# Editing a minibinder against a RusA family endodeoxyribonuclease

The target is a RusA family crossover junction endodeoxyribonuclease from Polycladomyces, and the sequence used here may be a single domain of it. All structures and outcomes below are predictions from a structural model, plausible but untested by experiment.

Target sequence: MNRFTFTVAGRCVPAPRMTYRGKRSPKVLRYMSYRHDVAWAAKAAKVPRFDGPVAVKMDIYLLKYGKEGDIDNMQKIILDALNGIAWSDDRQVAEIHARKHYVTTPQKEQVQVTVTKYTPEKEVATG

Starting binder, 72 residues: QEEEYEAIVMRVDGVVLLLRRVSPRKWTVDLDAERPVSERTLRRIVRRLKDQFGRIDVRRVSDDQLEIDVLQ

Backbone model:
């Protein structure tokens, strides 16, 4: 089974709420730039467009600050960036594992993503 | 039968680096910049690559591409 891993260095940018000014706010511009980097890393890692179910693992490395974004907003930018690259339909995403890790230096902030074909576990028969 | 594909995107001085693993200890680095990378920026890129991989040999293949060998 082929394994596709890519890393985007730097702090993960969580998806923003759209503002009155839309695409022009600095927060939205940072989000679009980061989303582009995620897409670029995925293409460079040769992530294919999968025909069937997909598993996505995300390891998010952050300096601990007093305030940080929620993990679901961080995984959303990654999944949004992969839509149209790794899958055509969000329903193909059958498994998501996302985890925060706290690091001590800015150079260690990153997101590591692994994309594979989803392999269902055997069901345990209970009777 | 199993193949592992790996890439890294990072930014140094506004230059986007696209790193791709081509063999267990060898990577290519594409530099995406609007203009030729200055000597100062190149030194910062090399420092950042050493931070990522530890000991490495760096070779410039072209104006916009480096190769690195990760040393043991």
């Amino acid at each position: 089974m082929n394994r596709f891993t890519f890393t985007v260095a730097g702090r993960c940018v969580p998806a923003p709420r759209m503002t009155y000014r839309g695409k022009r706010s600095p927060k939205v511009l940072r989000y679009m730039s980061y989303r582009h980097d995620v897409a670029w890393a995925a293409k460079a890692a040769k992530v294919p467009r999968f025909d069937g179910p997909v598993a996505v693992k995300m390891d998010i490395y952050l300096l601990k600050y007093g305030k940080e974004g929620d993990i679901d907003n961080m995984q959303k930018i990654i999944l949004d960036a992969l839509n149209g690259i790794a899958w055509s339909d969000d329903r193909q995403v059958a498994e998501i594992h996302a985890r925060k890790h706290y690091v001590t230096t800015p150079q260690k902030e990153q997101v590591q993503v692994t994309v594979t074909k989803y392999t269902p576990e055997k069901e345990v028969a209970t009777g | 039968q199993e193949e592992e594909y790996e890439a890294i995107v990072m930014r140094v001085d506004g230059v986007v680096l696209l790193l791709r693993r081509v063999s267990p200890r060898k990577w290519t680095v594409d530099l995406d910049a609007e203009r030729p990378v200055s000597e100062r920026t190149l030194r910062r890129i090399v420092r950042r690559l050493k931070d990522q991989f530890g000991r490495i040999d760096v070779r410039r293949v072209s104006d916009d591409q480096l190769e690195i060998d990760v040393l043991q």

The binder lays its first strand alongside a strand of the target, with binder Glu3, Tyr5, Ala7 and Val9 making backbone hydrogen bonds to target Arg3, Thr5, Thr7 and Ala9. It also covers a neighboring target helix. Binder Ala7 lies against target Ala44 and Ala45, binder Arg11 forms a salt bridge with target Asp37, and binder Val16, Leu18 and Asp32 gather around target Trp40.

Each candidate is made from the best design so far, called the template, and compared with it. Edits always refer to binder positions.

## E6W

Binder Glu6, in the first strand, rests against target Thr5. In the presence of E6W, predicted binding to the target appears diminished, and the template stays as it is. The tryptophan touches the same threonine and gains no new partner, so the edit may simply trade a soluble side chain for a large, poorly buried ring.

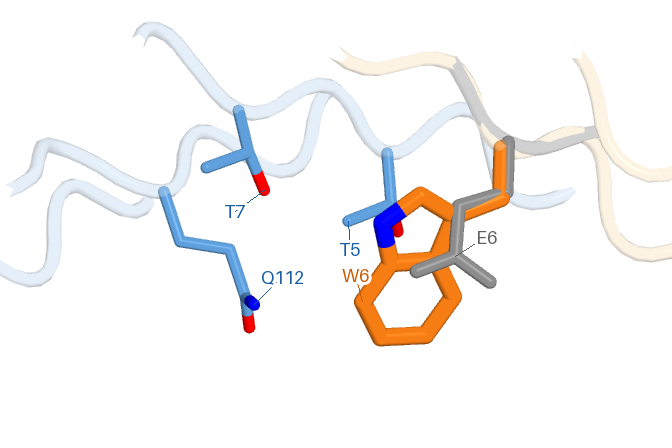
E6W beside target Thr5, Thr7 and Gln112, with the old side chain in gray, the new one in orange and target residues in blue. Throughout, dashed lines are the polar contacts of just the one model drawn; the text follows the consensus of the predictions, so the two can differ.

## A7F

Binder Ala7 pairs through its backbone with target Thr5 and Thr7, while its methyl group meets target Ala44 and Ala45. A7F likely disfavors complex formation and is dropped.

The phenylalanine still reaches both alanines, but its backbone bond to Thr5 disappears, as do those from binder Glu3 to target Asn2 and Arg3. New contacts form elsewhere, including binder Asp51 with target Gln107. The ring seems to pry apart one end of the paired strands.

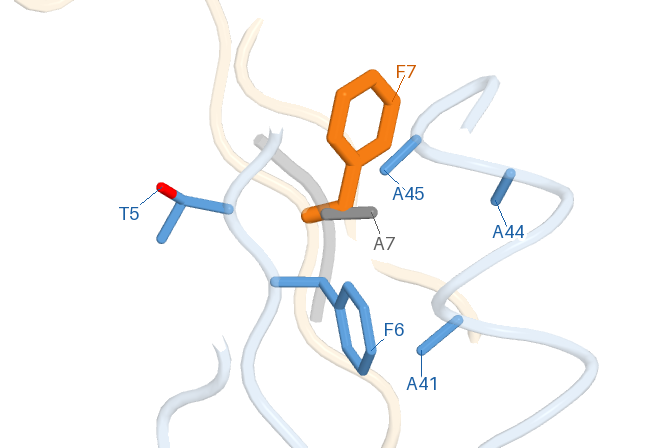
A7F among target Thr5, Phe6, Ala41, Ala44 and Ala45.

## E3M

Binder Glu3 opens the first strand, hydrogen bonding through its backbone to target Asn2 and Arg3. Probably, E3M leaves the binder holding the target about as tightly, so the template is unchanged. Methionine keeps those bonds, as expected of contacts that need no particular side chain. Binder Glu4 loses its salt bridge to target Arg3 at no evident cost.

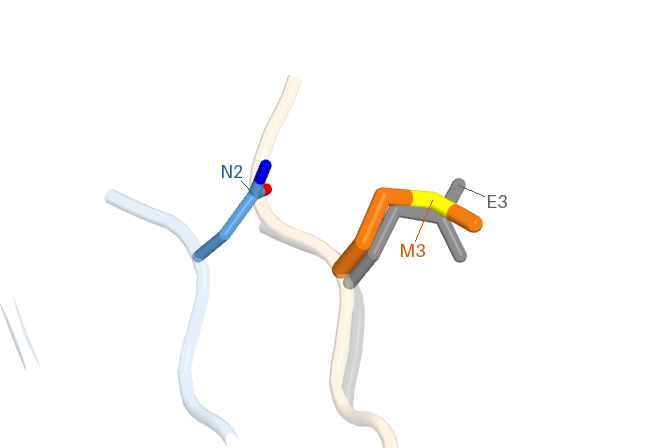
E3M next to target Asn2.

## A7M

This candidate puts a long, flexible side chain where binder Ala7 meets target Ala44 and Ala45. Against the target, the A7M variant is predicted to perform far worse than the template and is discarded. Methionine adds a contact with target Phe6, yet the backbone bonds from position 7 to target Thr5 and from binder Glu3 are lost again. Flexibility apparently cannot make up for a lack of room.

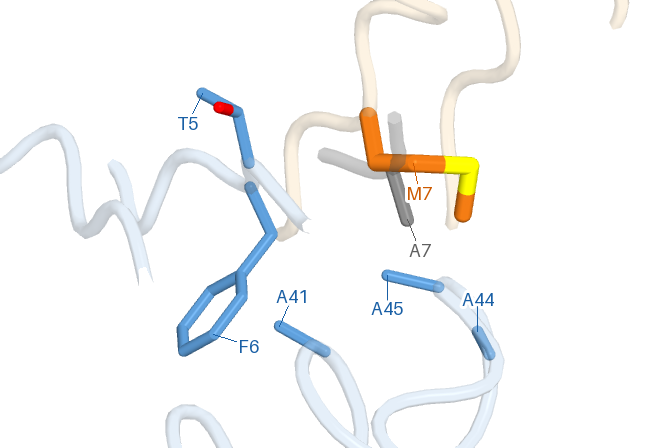
A7M with target Thr5, Phe6, Ala41, Ala44 and Ala45.

## M10V

Binder Met10, farther along the first strand, only grazes target Ala9. With M10V present, modelled binding appears weaker, and the methionine stays. Valine actually sits more closely against Ala9, so the contacts do not explain the loss.

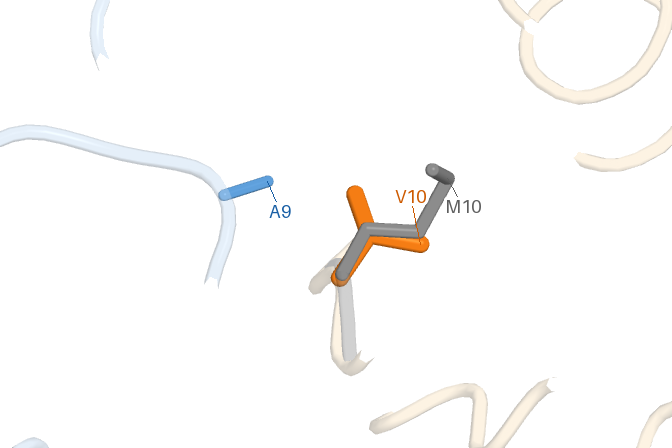
M10V beside target Ala9.

## L18I

Binder Leu18, in the second strand, touches Trp40 and Ala44 on the target helix. L18I likely favors complex formation, and this candidate becomes the template.

Isoleucine keeps the Trp40 contact and gives up Ala44. Side chains that branch at the beta carbon tend to suit strands, so it may steady the binder's sheet while still offering a hydrophobic surface to the tryptophan ring.

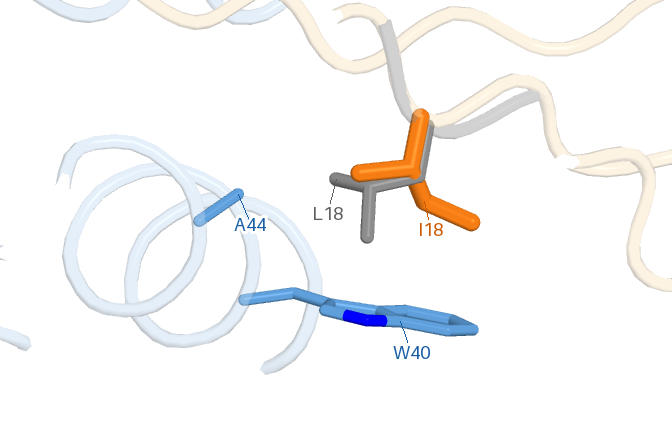
L18I facing target Trp40 and Ala44.

## E2D+E3K+D32E

Binder Glu2, in the opening loop, lies against target Met1, and binder Glu3 makes backbone bonds to target Asn2 and Arg3. Binder Asp32, in the third strand, touches target Trp40. Together, E2D+E3K+D32E probably leave the binder gripping the target more tightly, and all three enter the template.

Asp2 adds a hydrogen bond to the backbone of Met1, Lys3 keeps the existing backbone bonds, and Glu32 stays against Trp40. The new bond could anchor the binder's end, and the longer glutamate could fit the ring better, but this candidate cannot separate the contributions.

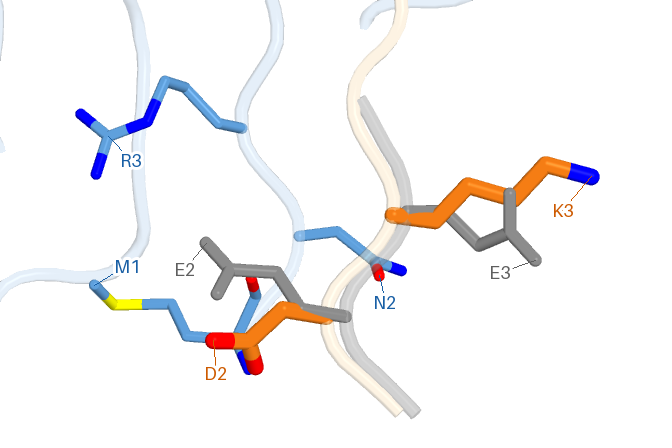
E2D and E3K near target Met1, Asn2 and Arg3.

## A7W

Here the largest side chain replaces binder Ala7, between the strand pairing and target Ala44 and Ala45. The A7W variant fares far worse than the template in the prediction and is set aside. The model cannot place it on the target reliably, so there are no new contacts to interpret. The indole is presumably too bulky for this space.

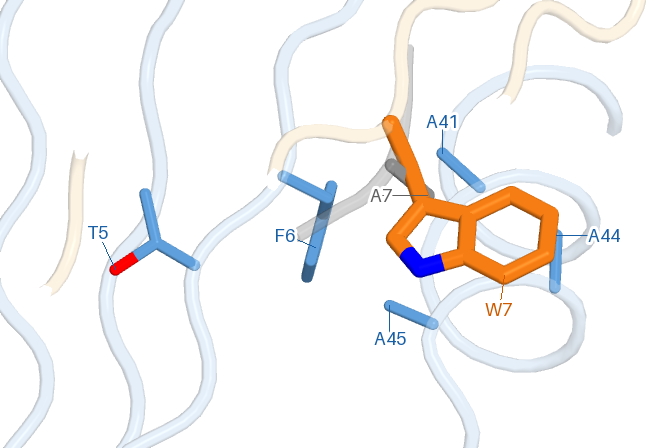
A7W with target Thr5, Phe6, Ala41, Ala44 and Ala45.

## K3E+I8V+I18E

Binder Lys3 bonds through its backbone to target Asn2 and Arg3, binder Ile8 rests on target Thr7, and binder Ile18 on target Trp40. In the presence of K3E+I8V+I18E, computed binding appears reduced, and none of the edits is kept.

Glu3 and Val8 retain their predecessors' partners, while Glu18 hydrogen bonds to Trp40 and touches target Ala44. Putting a charge in a hydrophobic patch may cost more than the bond repays, though the smaller valine could also be responsible.

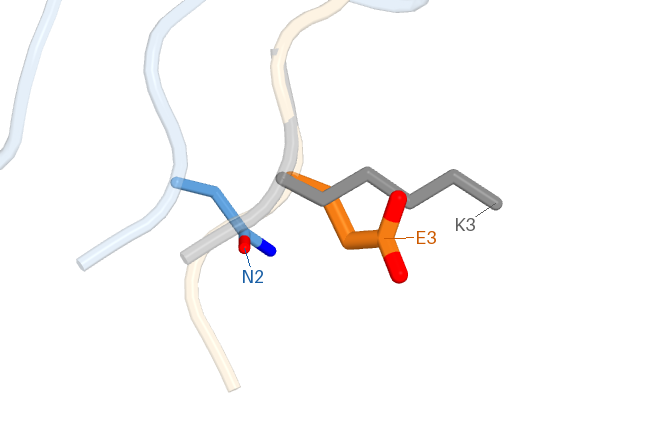
K3E beside target Asn2.

## I18M

This candidate changes only binder Ile18, which lies against target Trp40. I18M is expected to disfavor complex formation, so isoleucine remains. Methionine touches both Trp40 and target Ala44, as leucine did. Reaching Ala44 evidently brings no sure benefit, and a compact, beta-branched side chain seems the better fit.

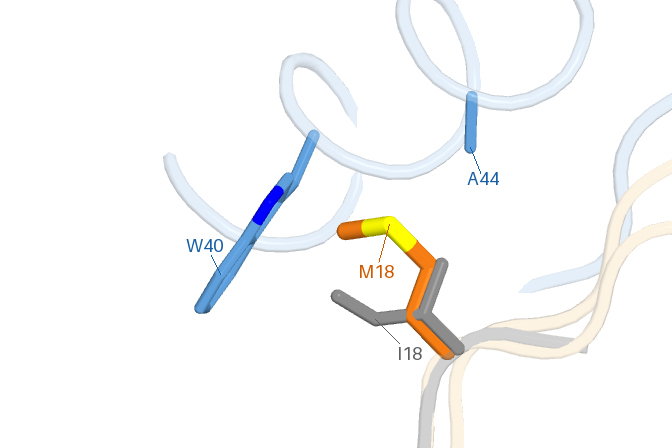
I18M facing target Trp40 and Ala44.

## V9L

In the current template, binder Val9 makes backbone bonds to target Thr7 and Ala9, and its side chain meets target Asp37, Trp40 and Ala41. V9L probably leaves the binder attached more tightly, and it joins the template.

Leucine preserves the backbone bonds and the contacts with Asp37 and Trp40. It no longer touches Ala41, and binder Arg20 loses its close contact with target Ala44. The longer side chain may fill the space beside Trp40 better, although the contacts alone do not show this.

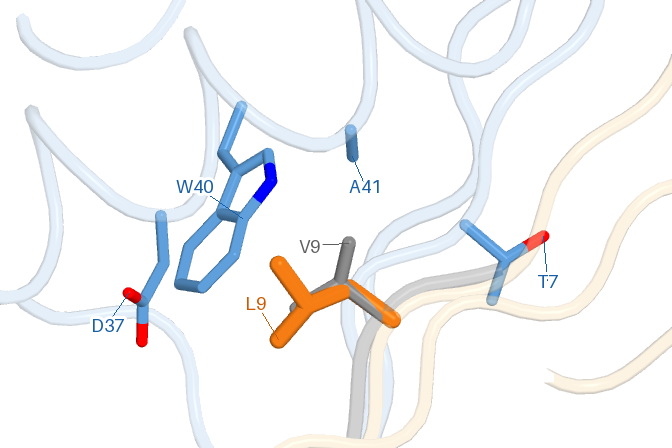
V9L among target Thr7, Asp37, Trp40 and Ala41.

## Y5F

Binder Tyr5 pairs with the backbone of target Arg3 and Thr5, and its side chain lies against target Asn2, Phe4 and Lys46. The Y5F variant is predicted to perform on par with the template, which keeps its tyrosine. Phenylalanine reproduces all these contacts, suggesting that the ring does the packing and the hydroxyl adds little.

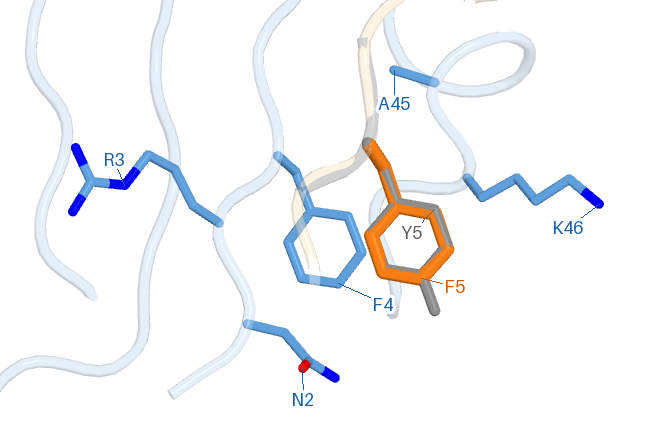
Y5F with target Asn2, Arg3, Phe4, Ala45 and Lys46.

## A7Q

This edit brings a polar side chain to binder Ala7, opposite target Ala44 and Ala45. With A7Q, predicted binding appears greatly diminished, and the edit is rejected. No dependable bound arrangement emerges. Like the other replacements here, glutamine is larger than alanine, and its amide would probably struggle to find hydrogen bond partners against the target's methyl groups.

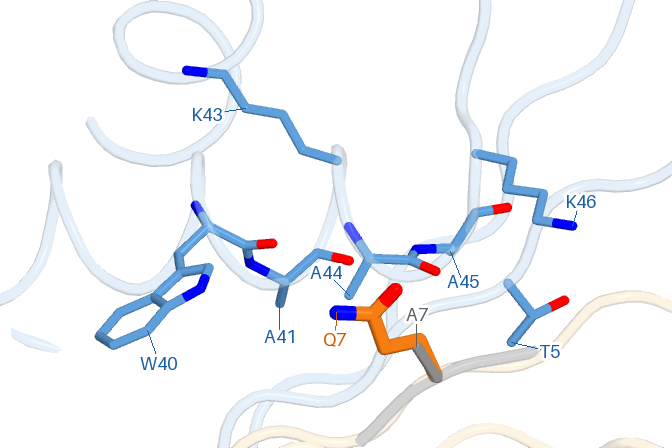
The A7Q variant laid onto the earlier design's pose, near target Thr5, Trp40, Ala41, Lys43, Ala44, Ala45 and Lys46.

## K3N

Binder Lys3 contacts target Asn2 and Arg3 through its backbone. K3N likely leaves complex formation essentially unaffected and is not adopted. Asparagine keeps the backbone bonds and adds a hydrogen bond to Asn2. Such a bond near the end of a chain probably competes with water and yields little net gain.

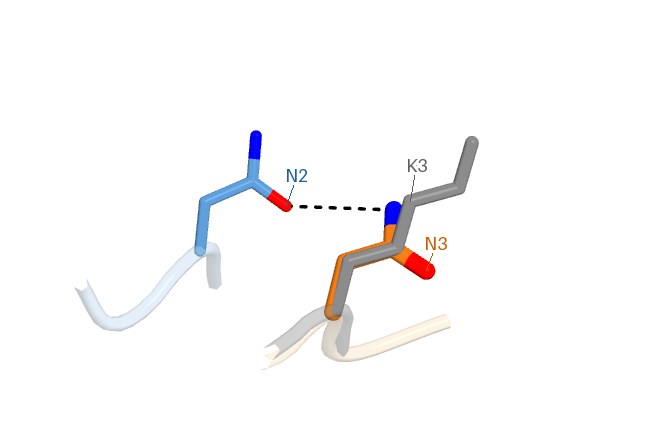
K3N next to target Asn2.

## K3E

Now binder Lys3, with its backbone bonds to target Asn2 and Arg3, returns to glutamate with no accompanying edit. Probably, K3E leaves the binder bound just as tightly, and the template keeps Lys3.

The backbone bonds survive the charge reversal. This suggests that the earlier gain from E2D+E3K+D32E comes from position 2, position 32 or both, and that the loss from K3E+I8V+I18E comes from position 8, position 18 or both.

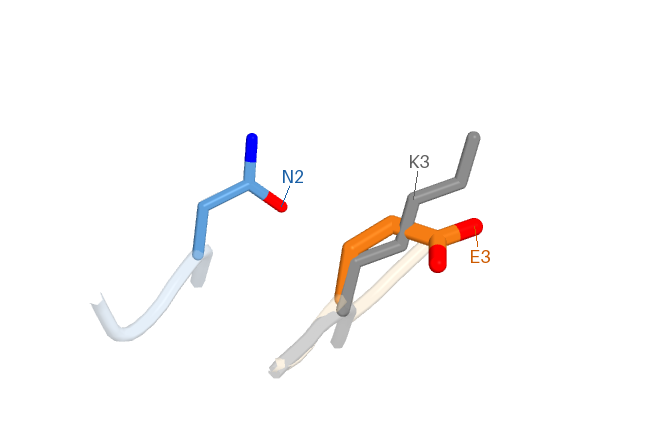
K3E alongside target Asn2.

## Y5E+E6S+R20V

Binder Tyr5 pairs with target Arg3 and Thr5 and packs against target Asn2, Phe4 and Lys46. Binder Glu6 touches target Thr5, and binder Arg20, in the second strand, just brushes target Ala44. Against the target, the Y5E+E6S+R20V variant is modelled as worse than the template and is not carried forward.

Glu5 loses the tyrosine's contacts and hydrogen bonds to target Thr7, while Ser6 takes over the backbone pairing with Thr5. Val20 stays at the fringe of Ala44. Binder Asp2 and Lys3 let go of target Met1 and Asn2, respectively. The strand appears to have slipped, perhaps for lack of the aromatic ring, though no edit is isolated.

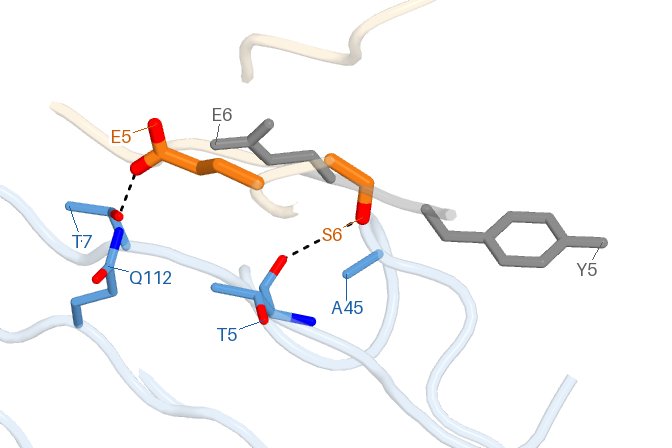
Y5E and E6S near target Thr5, Thr7, Ala45 and Gln112, with the old binder laid onto the new pose.

## D2K+A7Y+L9Y

Binder Asp2 hydrogen bonds to target Met1, binder Ala7 faces target Ala44 and Ala45, and binder Leu9 meets target Asp37 and Trp40. In the presence of D2K+A7Y+L9Y, computed binding appears sharply reduced, and the template stands.

Lys2 loses the hydrogen bond and only skims target Met1 and Asn2. Tyr9 hydrogen bonds to Asp37 and adds contacts with target Val8 and Ala41. Tyr7 reaches target Phe6 but loses the backbone bond to target Thr5, and binder Lys3 comes unpaired. This echoes A7F and A7M, making crowding at position 7 a plausible cause, though the other edits may contribute.

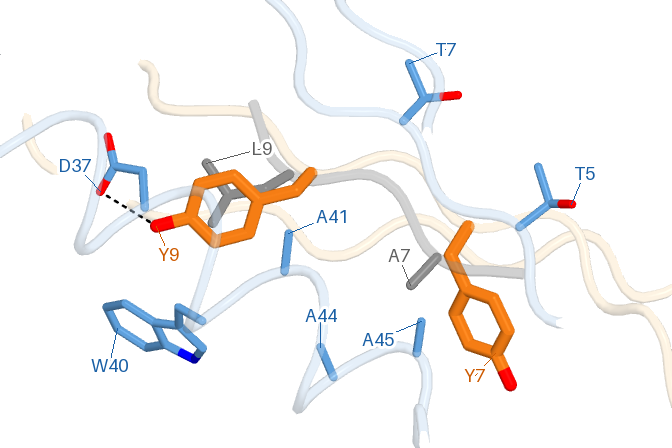
A7Y and L9Y among target Thr5, Thr7, Asp37, Trp40, Ala41, Ala44 and Ala45.

## The resulting design

The best design overall carries E2D+E3K+V9L+L18I+D32E. It is predicted to bind far better than the starting design, and the model is confident about its interface.

Final binder: QDKEYEAILMRVDGVVLILRRVSPRKWTVDLEAERPVSERTLRRIVRRLKDQFGRIDVRRVSDDQLEIDVLQ

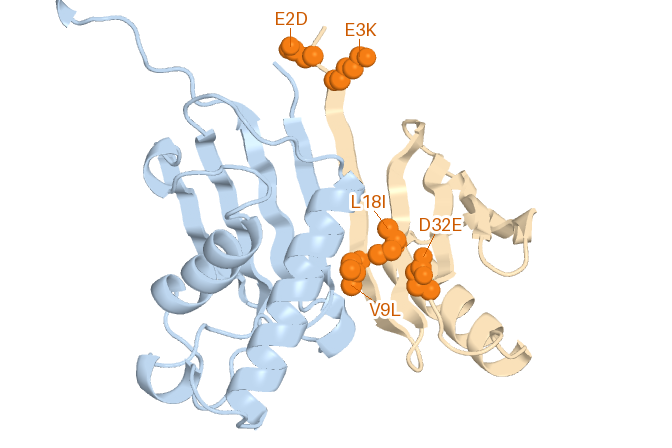
The whole final complex, with the target in pale blue, the binder in pale orange and side chains that differ from the start as orange spheres.

## What this target wants from a binder

The predictions favor an unbroken strand pairing, with binder positions 3, 5, 7 and 9 bonded to the backbone of target Arg3, Thr5, Thr7 and Ala9. Position 7 favors alanine, since every larger replacement tried fares worse. Position 5 accepts either tyrosine or phenylalanine against target Phe4 and Lys46, and position 3 tolerates charged, polar and hydrophobic side chains.

Around target Trp40, the model prefers leucine to valine at binder position 9, and isoleucine to leucine or methionine at position 18. Binder Asp2 and Glu32 are favored as part of a group. Binder Val16 on Trp40 and the salt bridge from binder Arg11 to target Asp37 complete the interface, although neither position is varied.

Above all, the predictions argue against bulk at position 7. They also disfavor tryptophan at 6 and valine at 10 and, less certainly, glutamate at 5 or 18. Extra contacts do not appear to be worth a disrupted strand pairing.